Nanobody side chains against a mixed polar and nonpolar face of TusB

The site on the sulfurtransferase complex subunit TusB, from Gammaproteobacteria, poses a mixed chemical problem. Proline, alanine and leucine side chains lie near a glutamate, a lysine, an arginine and exposed stretches of backbone. A nanobody has to cover the nonpolar surface without leaving the polar groups short of partners as water is pushed out.

The target sequence is: MKLITLTKPLLDTTALSAICAPGDAILLRQDAVYLCLQPGLTLPVPVLALASDVQWRNIVPQTKVELIDDARWVELCASANQNLLWN

The starting nanobody is: QVQLQESGGGLVQAGGSLRLSCAASGRTDSITGTGWFRQAPGKEREFVAAVSRLSGSTYYADSVKGRFTISRDNAKNTVFLQMNSLKPEDTAVYYCAGARFFGGELGESEFDYWGKGTQVTVSS

Modelled complex:
């Protein structure tokens, strides 16, 4: 599994989708959690968001996303075959 | 493709326990959520429980909370449903379901792969 982390709310879905493979996941952190407000957001892999970043910003997600806590975030990073920061 | 196979169903008396298993084969790395649904005679199929591979979160229908426990064996691509304190109302065909893009939505349309079901019968 490749874990692809976004930290900015700017998204080139074509470029991001090109590096996604089955079994990969996208993690929204920091200001990237504002992407949860885009109800038409569609990506070829599951999307996660860090719960603390979502809660701090008072975001109510409008798209299909699961929230994870910090402990689960650490577990996913440790178990992933590759960790990518996508800026 | 992914294939899901349920096992562990059977006949049990009220108050008893059963453990259902759902074994996934094929392209199992594409499954990010696994759930259980059930259908009693003359009723619509209803959600029972689910577990997310990515978040680790578990989800339960109110009717089974505290009695059923869903768990995942990471090493074997197998999901279990431990059913305790069974009631005659739990009598149904239980279906394992797999989602490619599980996002915490629990409707049937969110699940892409389905097993053939296993019968659970709880006698009074």
């Amino acid at each position: 599994m490749k874990l692809i982390t976004l930290t900015k709310p700017l998204l080139d879905t074509t470029a991001l989708s090109a590096i996604c493979a089955p079994g990969d996941a996208i993690l929204l952190r920091q200001d990237a959690v504002y992407l949860c407000l885009q109800p038409g957001l569609t990506l070829p892999v599951p999307v996660l968001a860090l719960a603390s970043d979502v809660q701090w910003r008072n975001i109510v997600p409008q798209t299909k996303v699961e929230l994870i806590d910090d402990a689960r975030w650490v577990e996913l990073c440790a178990s992933a075959n590759q960790n990518l920061l996508w800026n | 493709q992914v294939q899901l196979q349920e096992s562990g169903g059977g006949l049990v008396q009220a108050g008893g326990s059963l453990r259902l298993s759902c074994a996934a084969s094929g392209r199992t790395d594409s499954i990010t959520g696994t759930g259980w649904f059930r259908q009693a005679p003359g009723k619509e199929r209803e959600f029972v429980a689910a577990v997310s591979r990515l978040s680790g979160s578990t989800y339960y229908a109110d009717s089974v909370k505290g009695r059923f426990t869903i768990s995942r064996d990471n090493a074997k691509n197998t999901v279990f449903l431990q059913m305790n304190s069974l009631k005659p109302e739990d009598t149904a065909v239980y279906y394992c379901a797999g989602a490619r893009f599980f996002g915490g939505e629990l409707g049937e349309s969110e699940f892409d792969y389905w097993g053939k079901g296993t019968q659970v019968t709880v006698s009074s």

All structures here are computed, as is every verdict on whether a change improves, harms or maintains binding, and nothing is measured. Residues are numbered sequentially along each chain, without an antibody numbering scheme. Changes are always in the binder, and each mutant is compared with the baseline, the best design up to that point.

At the start, the binder's CDR2 reaches target A25, P46, L48, E66 and R72. CDR3 lies along target P44 to P46, K64 and E66, with binder E110 forming a salt bridge to K64. CDR1 also meets target P46.

The first mutant is L54I/R100L. Binder L54 rests against target A25, P46 and L48 and makes a backbone hydrogen bond to R72, while R100 only grazes P46. The pair is predicted to weaken binding. The mutant cannot be placed reliably, so its contacts are unknown. Isoleucine branches closer to the backbone than leucine and may fit this patch less well, but R100L could also be responsible.

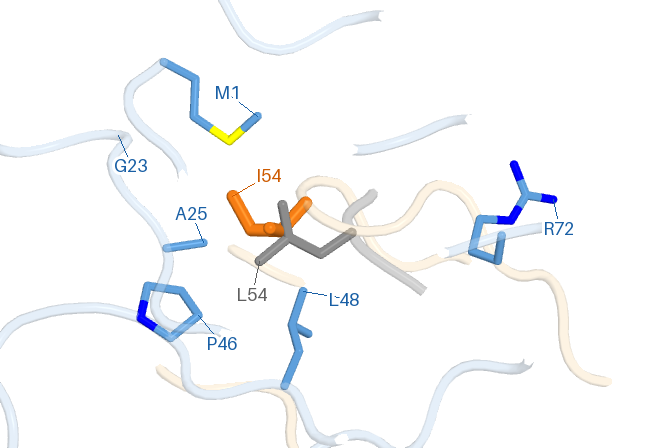
L54I near target A25, P46, L48 and R72, with the old side chain gray, the new one orange and target residues blue. In every panel, a dashed line is a polar contact in that particular model; the text goes by what most predictions agree on, which may be fewer bonds.

R53L/F101Y alters both CDR2 and CDR3. Binder R53 bonds to target R72 through its backbone, and F101 covers target P44, V45 and P46 while its backbone bonds to K64. This mutant is predicted to bind far worse, and no dependable pose emerges. Tyrosine may bring a hydroxyl onto nonpolar surface, or the arginine may matter beyond its backbone.

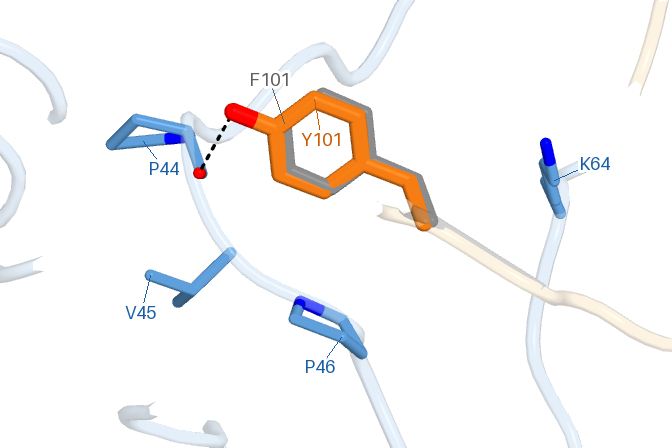
F101Y beside target P44, V45, P46 and K64.

S55D/F102G changes two binder residues that touch target E66: S55 hydrogen-bonds to it and sits against it, and F102 leans on it. Together they are expected to hurt badly. The binding mode becomes uncertain. Aspartate would replace a hydrogen-bond donor with a negative charge beside a glutamate, and glycine removes the ring, so either is a plausible cause.

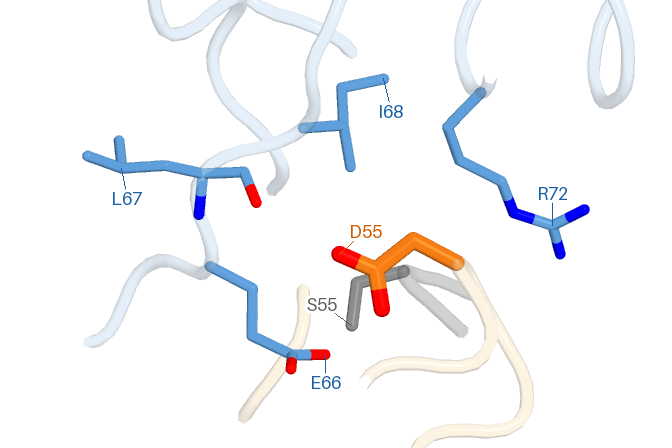
S55D laid onto the earlier design's pose, near target E66, L67, I68 and R72.

In S52L/G103Y, binder S52 is another hydrogen-bond partner of target E66, and G103 brushes target K64, V65 and E66. The prediction is weaker binding, with no trustworthy placement. Leucine cannot make the serine's bond, and tyrosine adds bulk where there was no side chain, but their effects cannot be separated here.

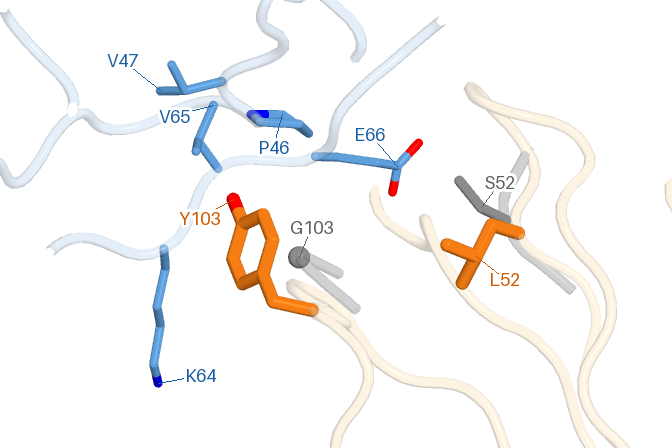
G103Y and S52L near target P46, K64, V65 and E66.

S52T/S55Y replaces both binder serines that bond to target E66. Binding is predicted to weaken sharply, and the complex is too uncertain to read. Both new residues keep a hydroxyl, so size and position may matter as much as the group itself. Tyrosine in particular holds its hydroxyl much farther from the backbone.

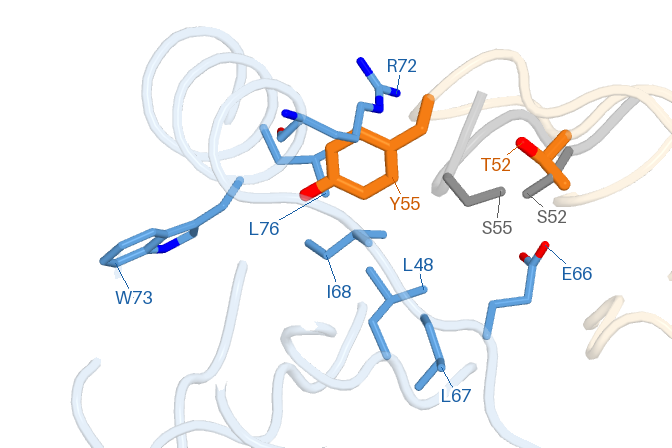
S55Y and S52T laid onto the earlier design's pose, near target L48, E66, I68 and R72.

T32S removes a methyl group from a CDR1 residue that lies against target P46. It is expected to help, and it enters the baseline. Serine still touches P46, so the contacts do not explain the gain. The smaller side chain may let the loop settle more comfortably.

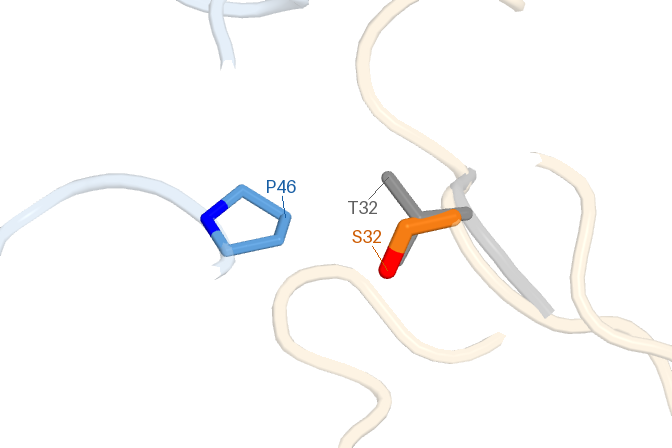
T32S next to target P46.

S57K/Y59P acts on the end of CDR2, where binder S57 has marginal contact with target E66 and Y59 hydrogen-bonds to it. The mutant is predicted to bind better, and both changes are carried forward. K57 bonds to the backbone of target L67, P59 makes no lasting contact, and binder R53 gains a bond to the backbone of target G23. These bonds may outweigh the one lost, and a positive charge near E66 could help, though neither change can be credited alone.

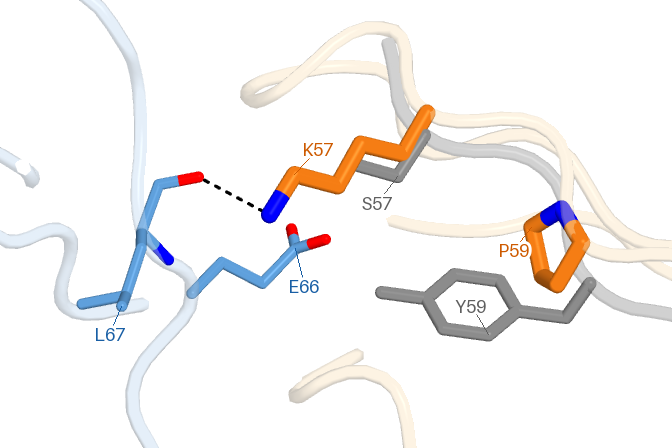
S57K and Y59P near target E66 and L67.

D29M changes a CDR1 residue that touches target P22 and shares a backbone-to-backbone hydrogen bond with target G23. Predicted binding is about the same, so the baseline keeps D29. Methionine preserves that bond and lies against both P22 and G23. The indifference to charge suggests that this side chain contributes little.

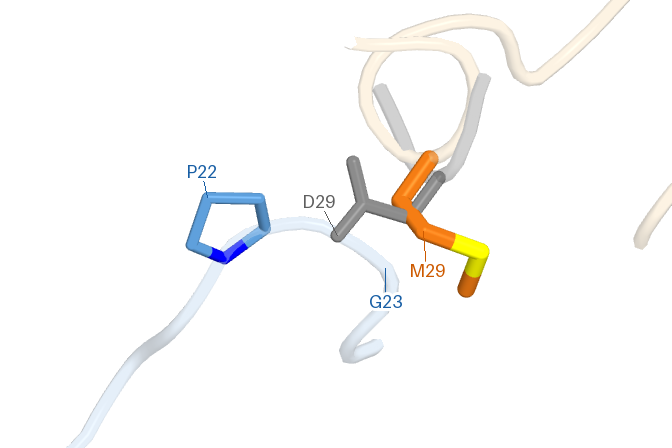
D29M beside target P22 and G23.

In R53L/L54P, binder R53 bonds to the target G23 backbone, L54 covers target A25, P46 and L48, and both use their own backbones to bond to R72. These changes are predicted to weaken binding greatly, leaving no reliable pose. Leucine has no side-chain donor to offer G23, while proline restricts the backbone and lacks leucine's reach. Either could disrupt the loop.

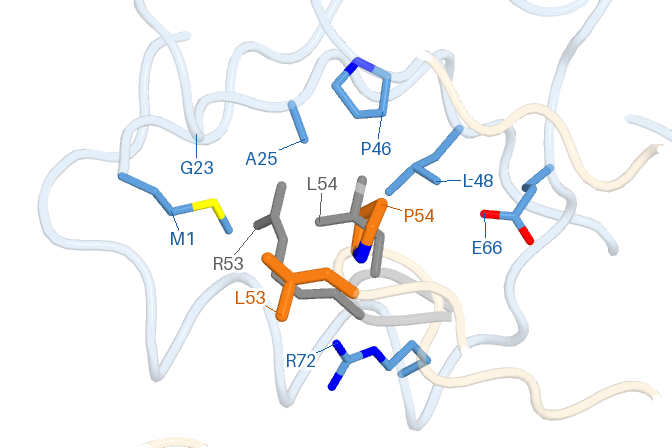
L54P and R53L near target G23, A25, P46, L48 and R72.

S32V returns to the binder serine against target P46. This change is expected to hurt. Valine still touches P46, but binder D29 loses its contacts with target P22 and G23, and R53 loses its bond to G23. Valine and threonine are both branched and both fare worse than serine, which suggests that extra bulk here nudges the neighboring loops.

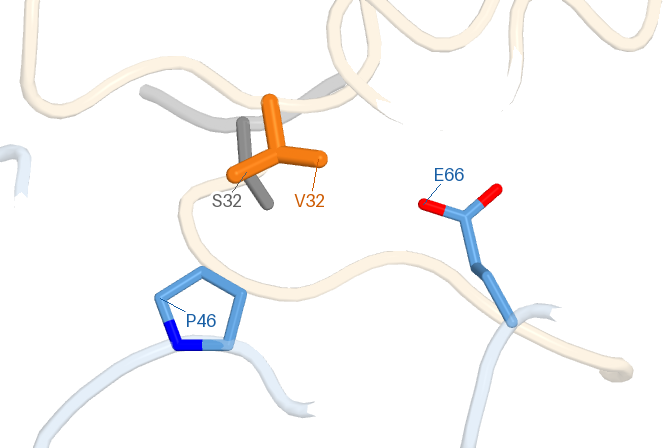
S32V near target P46 and E66.

S55Y/F101M replaces the binder serine bonded to target E66 and the phenylalanine spread over target P44, V45 and P46. Much weaker binding is predicted, and the nanobody has no well-defined position. S55Y is shared with an earlier mutant that also fares poorly, which casts suspicion on the tyrosine without clearing the methionine.

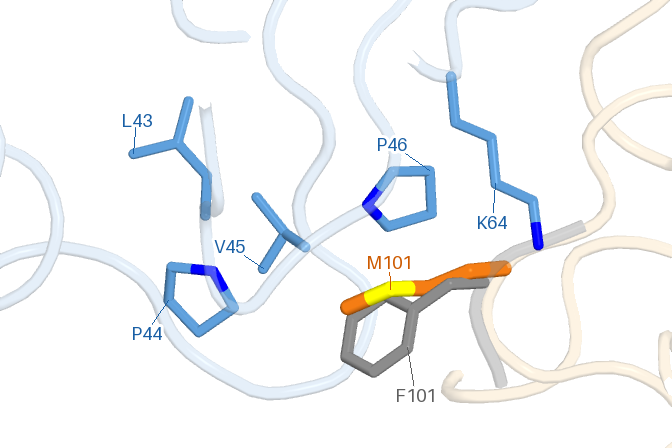
F101M near target P44, V45, P46 and K64.

R100E/F101L reverses the charge of a binder residue that skims target P46 and shrinks the neighbor covering target P44 to P46. The pair is predicted to strengthen binding and joins the baseline. E100 still only skims P46. L101 gives up P44 but keeps V45, P46 and the backbone bond to target K64. Leucine may fit more neatly, or the negative charge may suit the region around K64, but no new contact at these positions explains the gain.

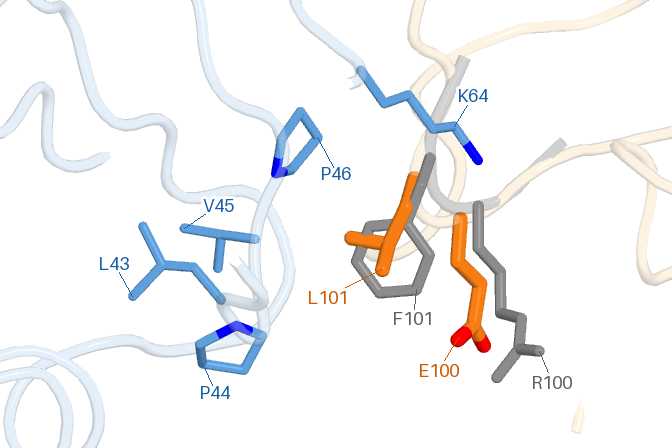
F101L and R100E near target P44, V45, P46 and K64.

K57A/G104F removes the binder lysine bonded to the target L67 backbone and enlarges a glycine at the fringe of target E66. It is predicted to bind far worse. A57 only brushes E66, F104 settles against target T63 and K64, and binder R53 loses its bond to G23. The added ring contact apparently cannot offset the lost bonds, though replacing glycine could also strain CDR3.

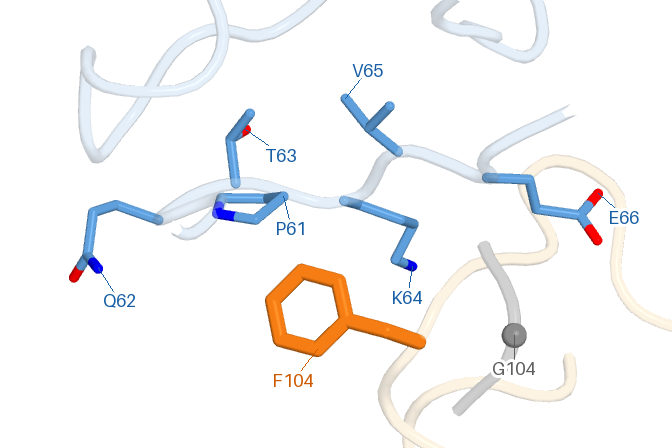
G104F near target T63, K64, V65 and E66.

L54A trims the binder leucine that spans target A25, P46 and L48. This single change is expected to hurt severely. Alanine keeps L48 and the backbone bond to target R72 but no longer reaches A25 or P46, and the bond from binder R53 to target G23 disappears. Leucine probably fills this nonpolar patch and steadies the loop, a reading consistent with the isoleucine and proline mutants.

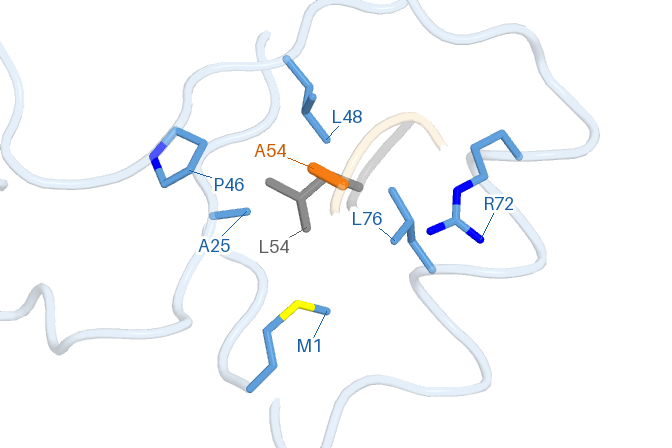
L54A near target A25, P46, L48 and R72.

S55Y/G56Q enlarges the binder serine on target E66 and the adjacent glycine, which lightly contacts target R72. The prediction is a steep loss of binding, without a credible pose. Every mutant containing S55Y behaves this way, suggesting too little room for the ring. The change is never isolated, however, and this turn may also need its glycine.

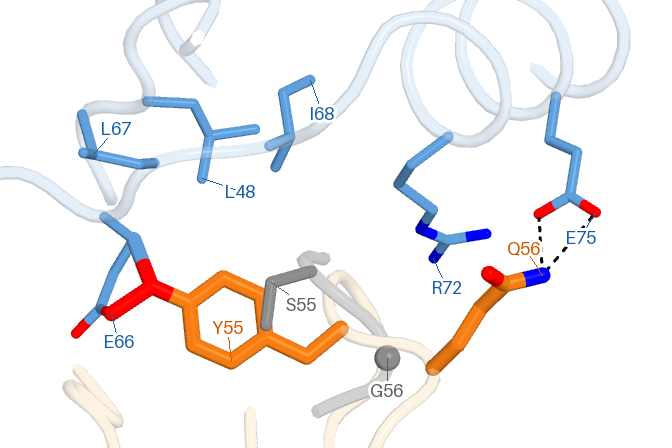
S55Y and G56Q near target E66, I68, R72 and E75.

F102M swaps the binder ring that leans on target E66 for a flexible chain. It is predicted to weaken binding. Methionine makes only glancing contact with target K64 and E66. A broad, rigid ring probably covers the glutamate's carbon atoms better, which also fits the poor showing of the mutant with glycine here.

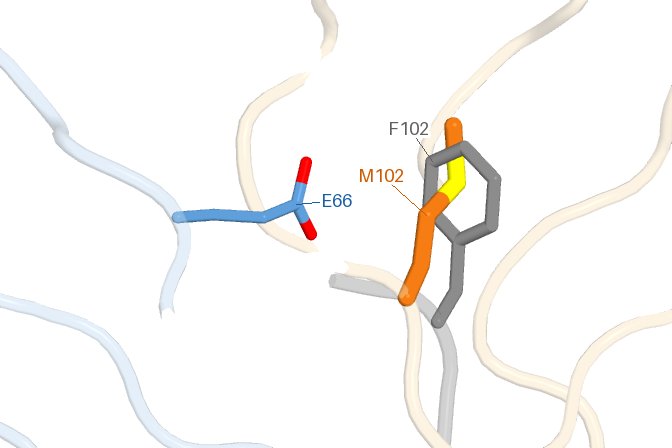
F102M beside target E66.

D29E lengthens a binder residue whose contact in this baseline is the backbone bond with target G23. It is expected to make little difference and is not kept. E29 touches target P22 but loses the bond. As with methionine, contacts at this edge of the interface seem to shift at little cost.

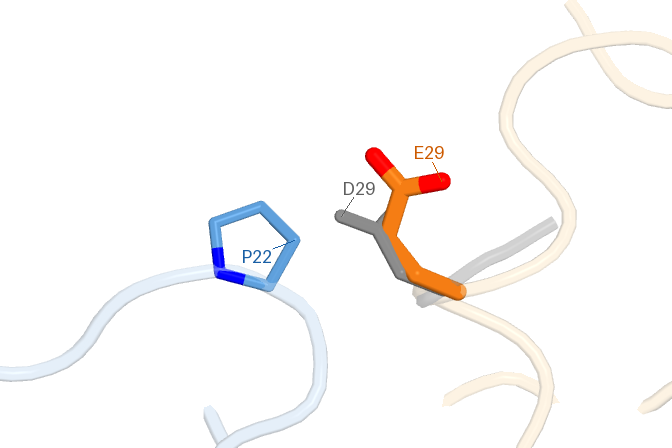
D29E next to target P22.

S52L now appears alone, replacing a binder hydroxyl bonded to target E66. The mutant is predicted to bind worse. Leucine hardly reaches E66, and although binder G103 gains a backbone bond with target V65, D29 loses its bond with G23 and S32 leaves P46. The missing hydroxyl and a shift in the loops probably both contribute, and this change could account for the earlier S52L/G103Y result.

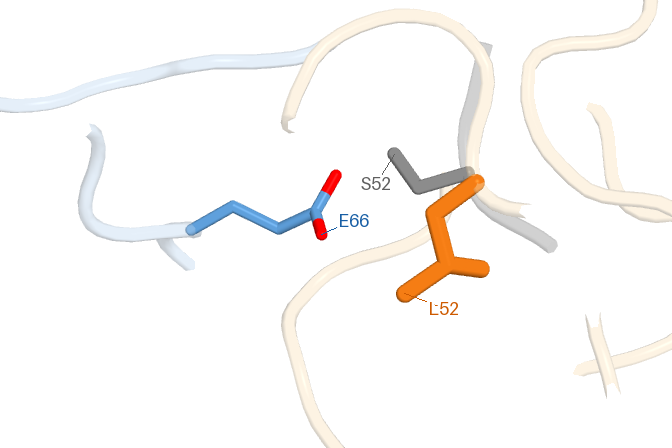
S52L beside target E66.

L101D/F102Q makes two nonpolar CDR3 residues polar. Binder L101 covers target V45 and P46 and bonds to K64 through its backbone, and F102 rests on target E66. The pair is expected to hurt greatly, and its pose is unresolved. Aspartate would be costly to bury against valine and proline, and glutamine lacks the ring's flat face, though the blame cannot be divided.

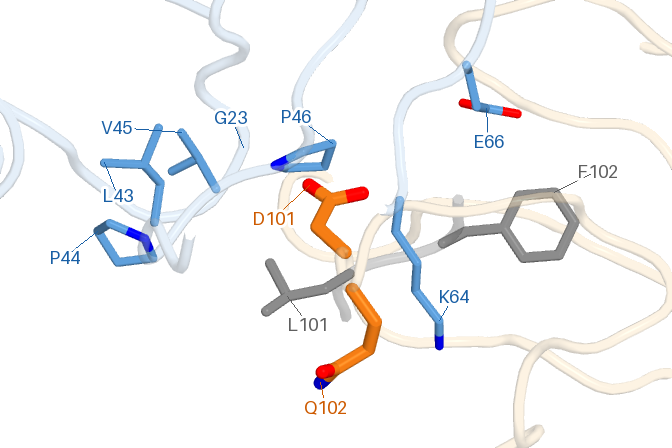
L101D and F102Q near target V45, P46, K64 and E66.

The best design overall is the baseline carrying T32S/S57K/Y59P/R100E/F101L. It is predicted to bind far better than the start, and its interface is modelled with confidence.

Its sequence is: QVQLQESGGGLVQAGGSLRLSCAASGRTDSISGTGWFRQAPGKEREFVAAVSRLSGKTPYADSVKGRFTISRDNAKNTVFLQMNSLKPEDTAVYYCAGAELFGGELGESEFDYWGKGTQVTVSS

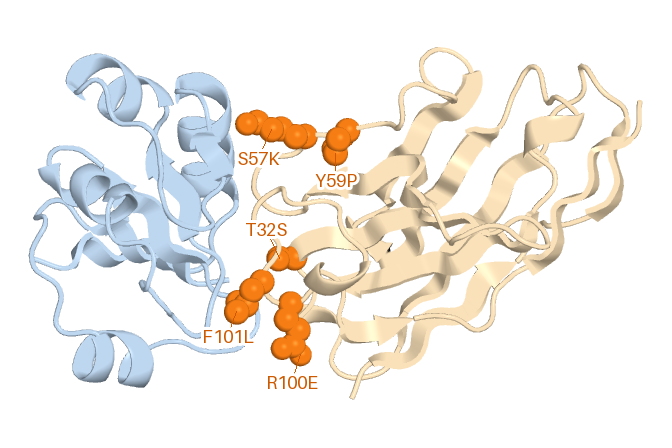
The final complex, with the target pale blue, the binder pale orange and side chains that differ from the start as orange spheres.

On the nonpolar part of this target, the predictions favor leucine at binder position 54, across target A25, P46 and L48, with the clearest support coming from the alanine mutant. Position 101 does well with leucine over target V45 and P46, alongside glutamate at 100, although those two are supported only as a pair. Position 32 favors a small serine against the same proline.

Around target E66, the predictions favor small hydroxyl donors at binder 52 and 55 and an aromatic ring at 102. The best design also uses binder R53 and K57 to bond to the target backbone at G23 and L67, with K57 supported only together with P59. It keeps the backbone bonds from binder 53 and 54 to target R72 and from 101 to target K64, plus the untested salt bridge from binder E110 to K64. Position 29 tolerates varied side chains.

The predictions argue against shortening binder L54, branching at 32, leucine at 52 and methionine at 102. On the weaker evidence of paired changes, they also discourage bulk or negative charge at 55, polar groups at 101, removing the basic side chains at 53 and 57, and large residues in place of the glycines at 56, 103 and 104.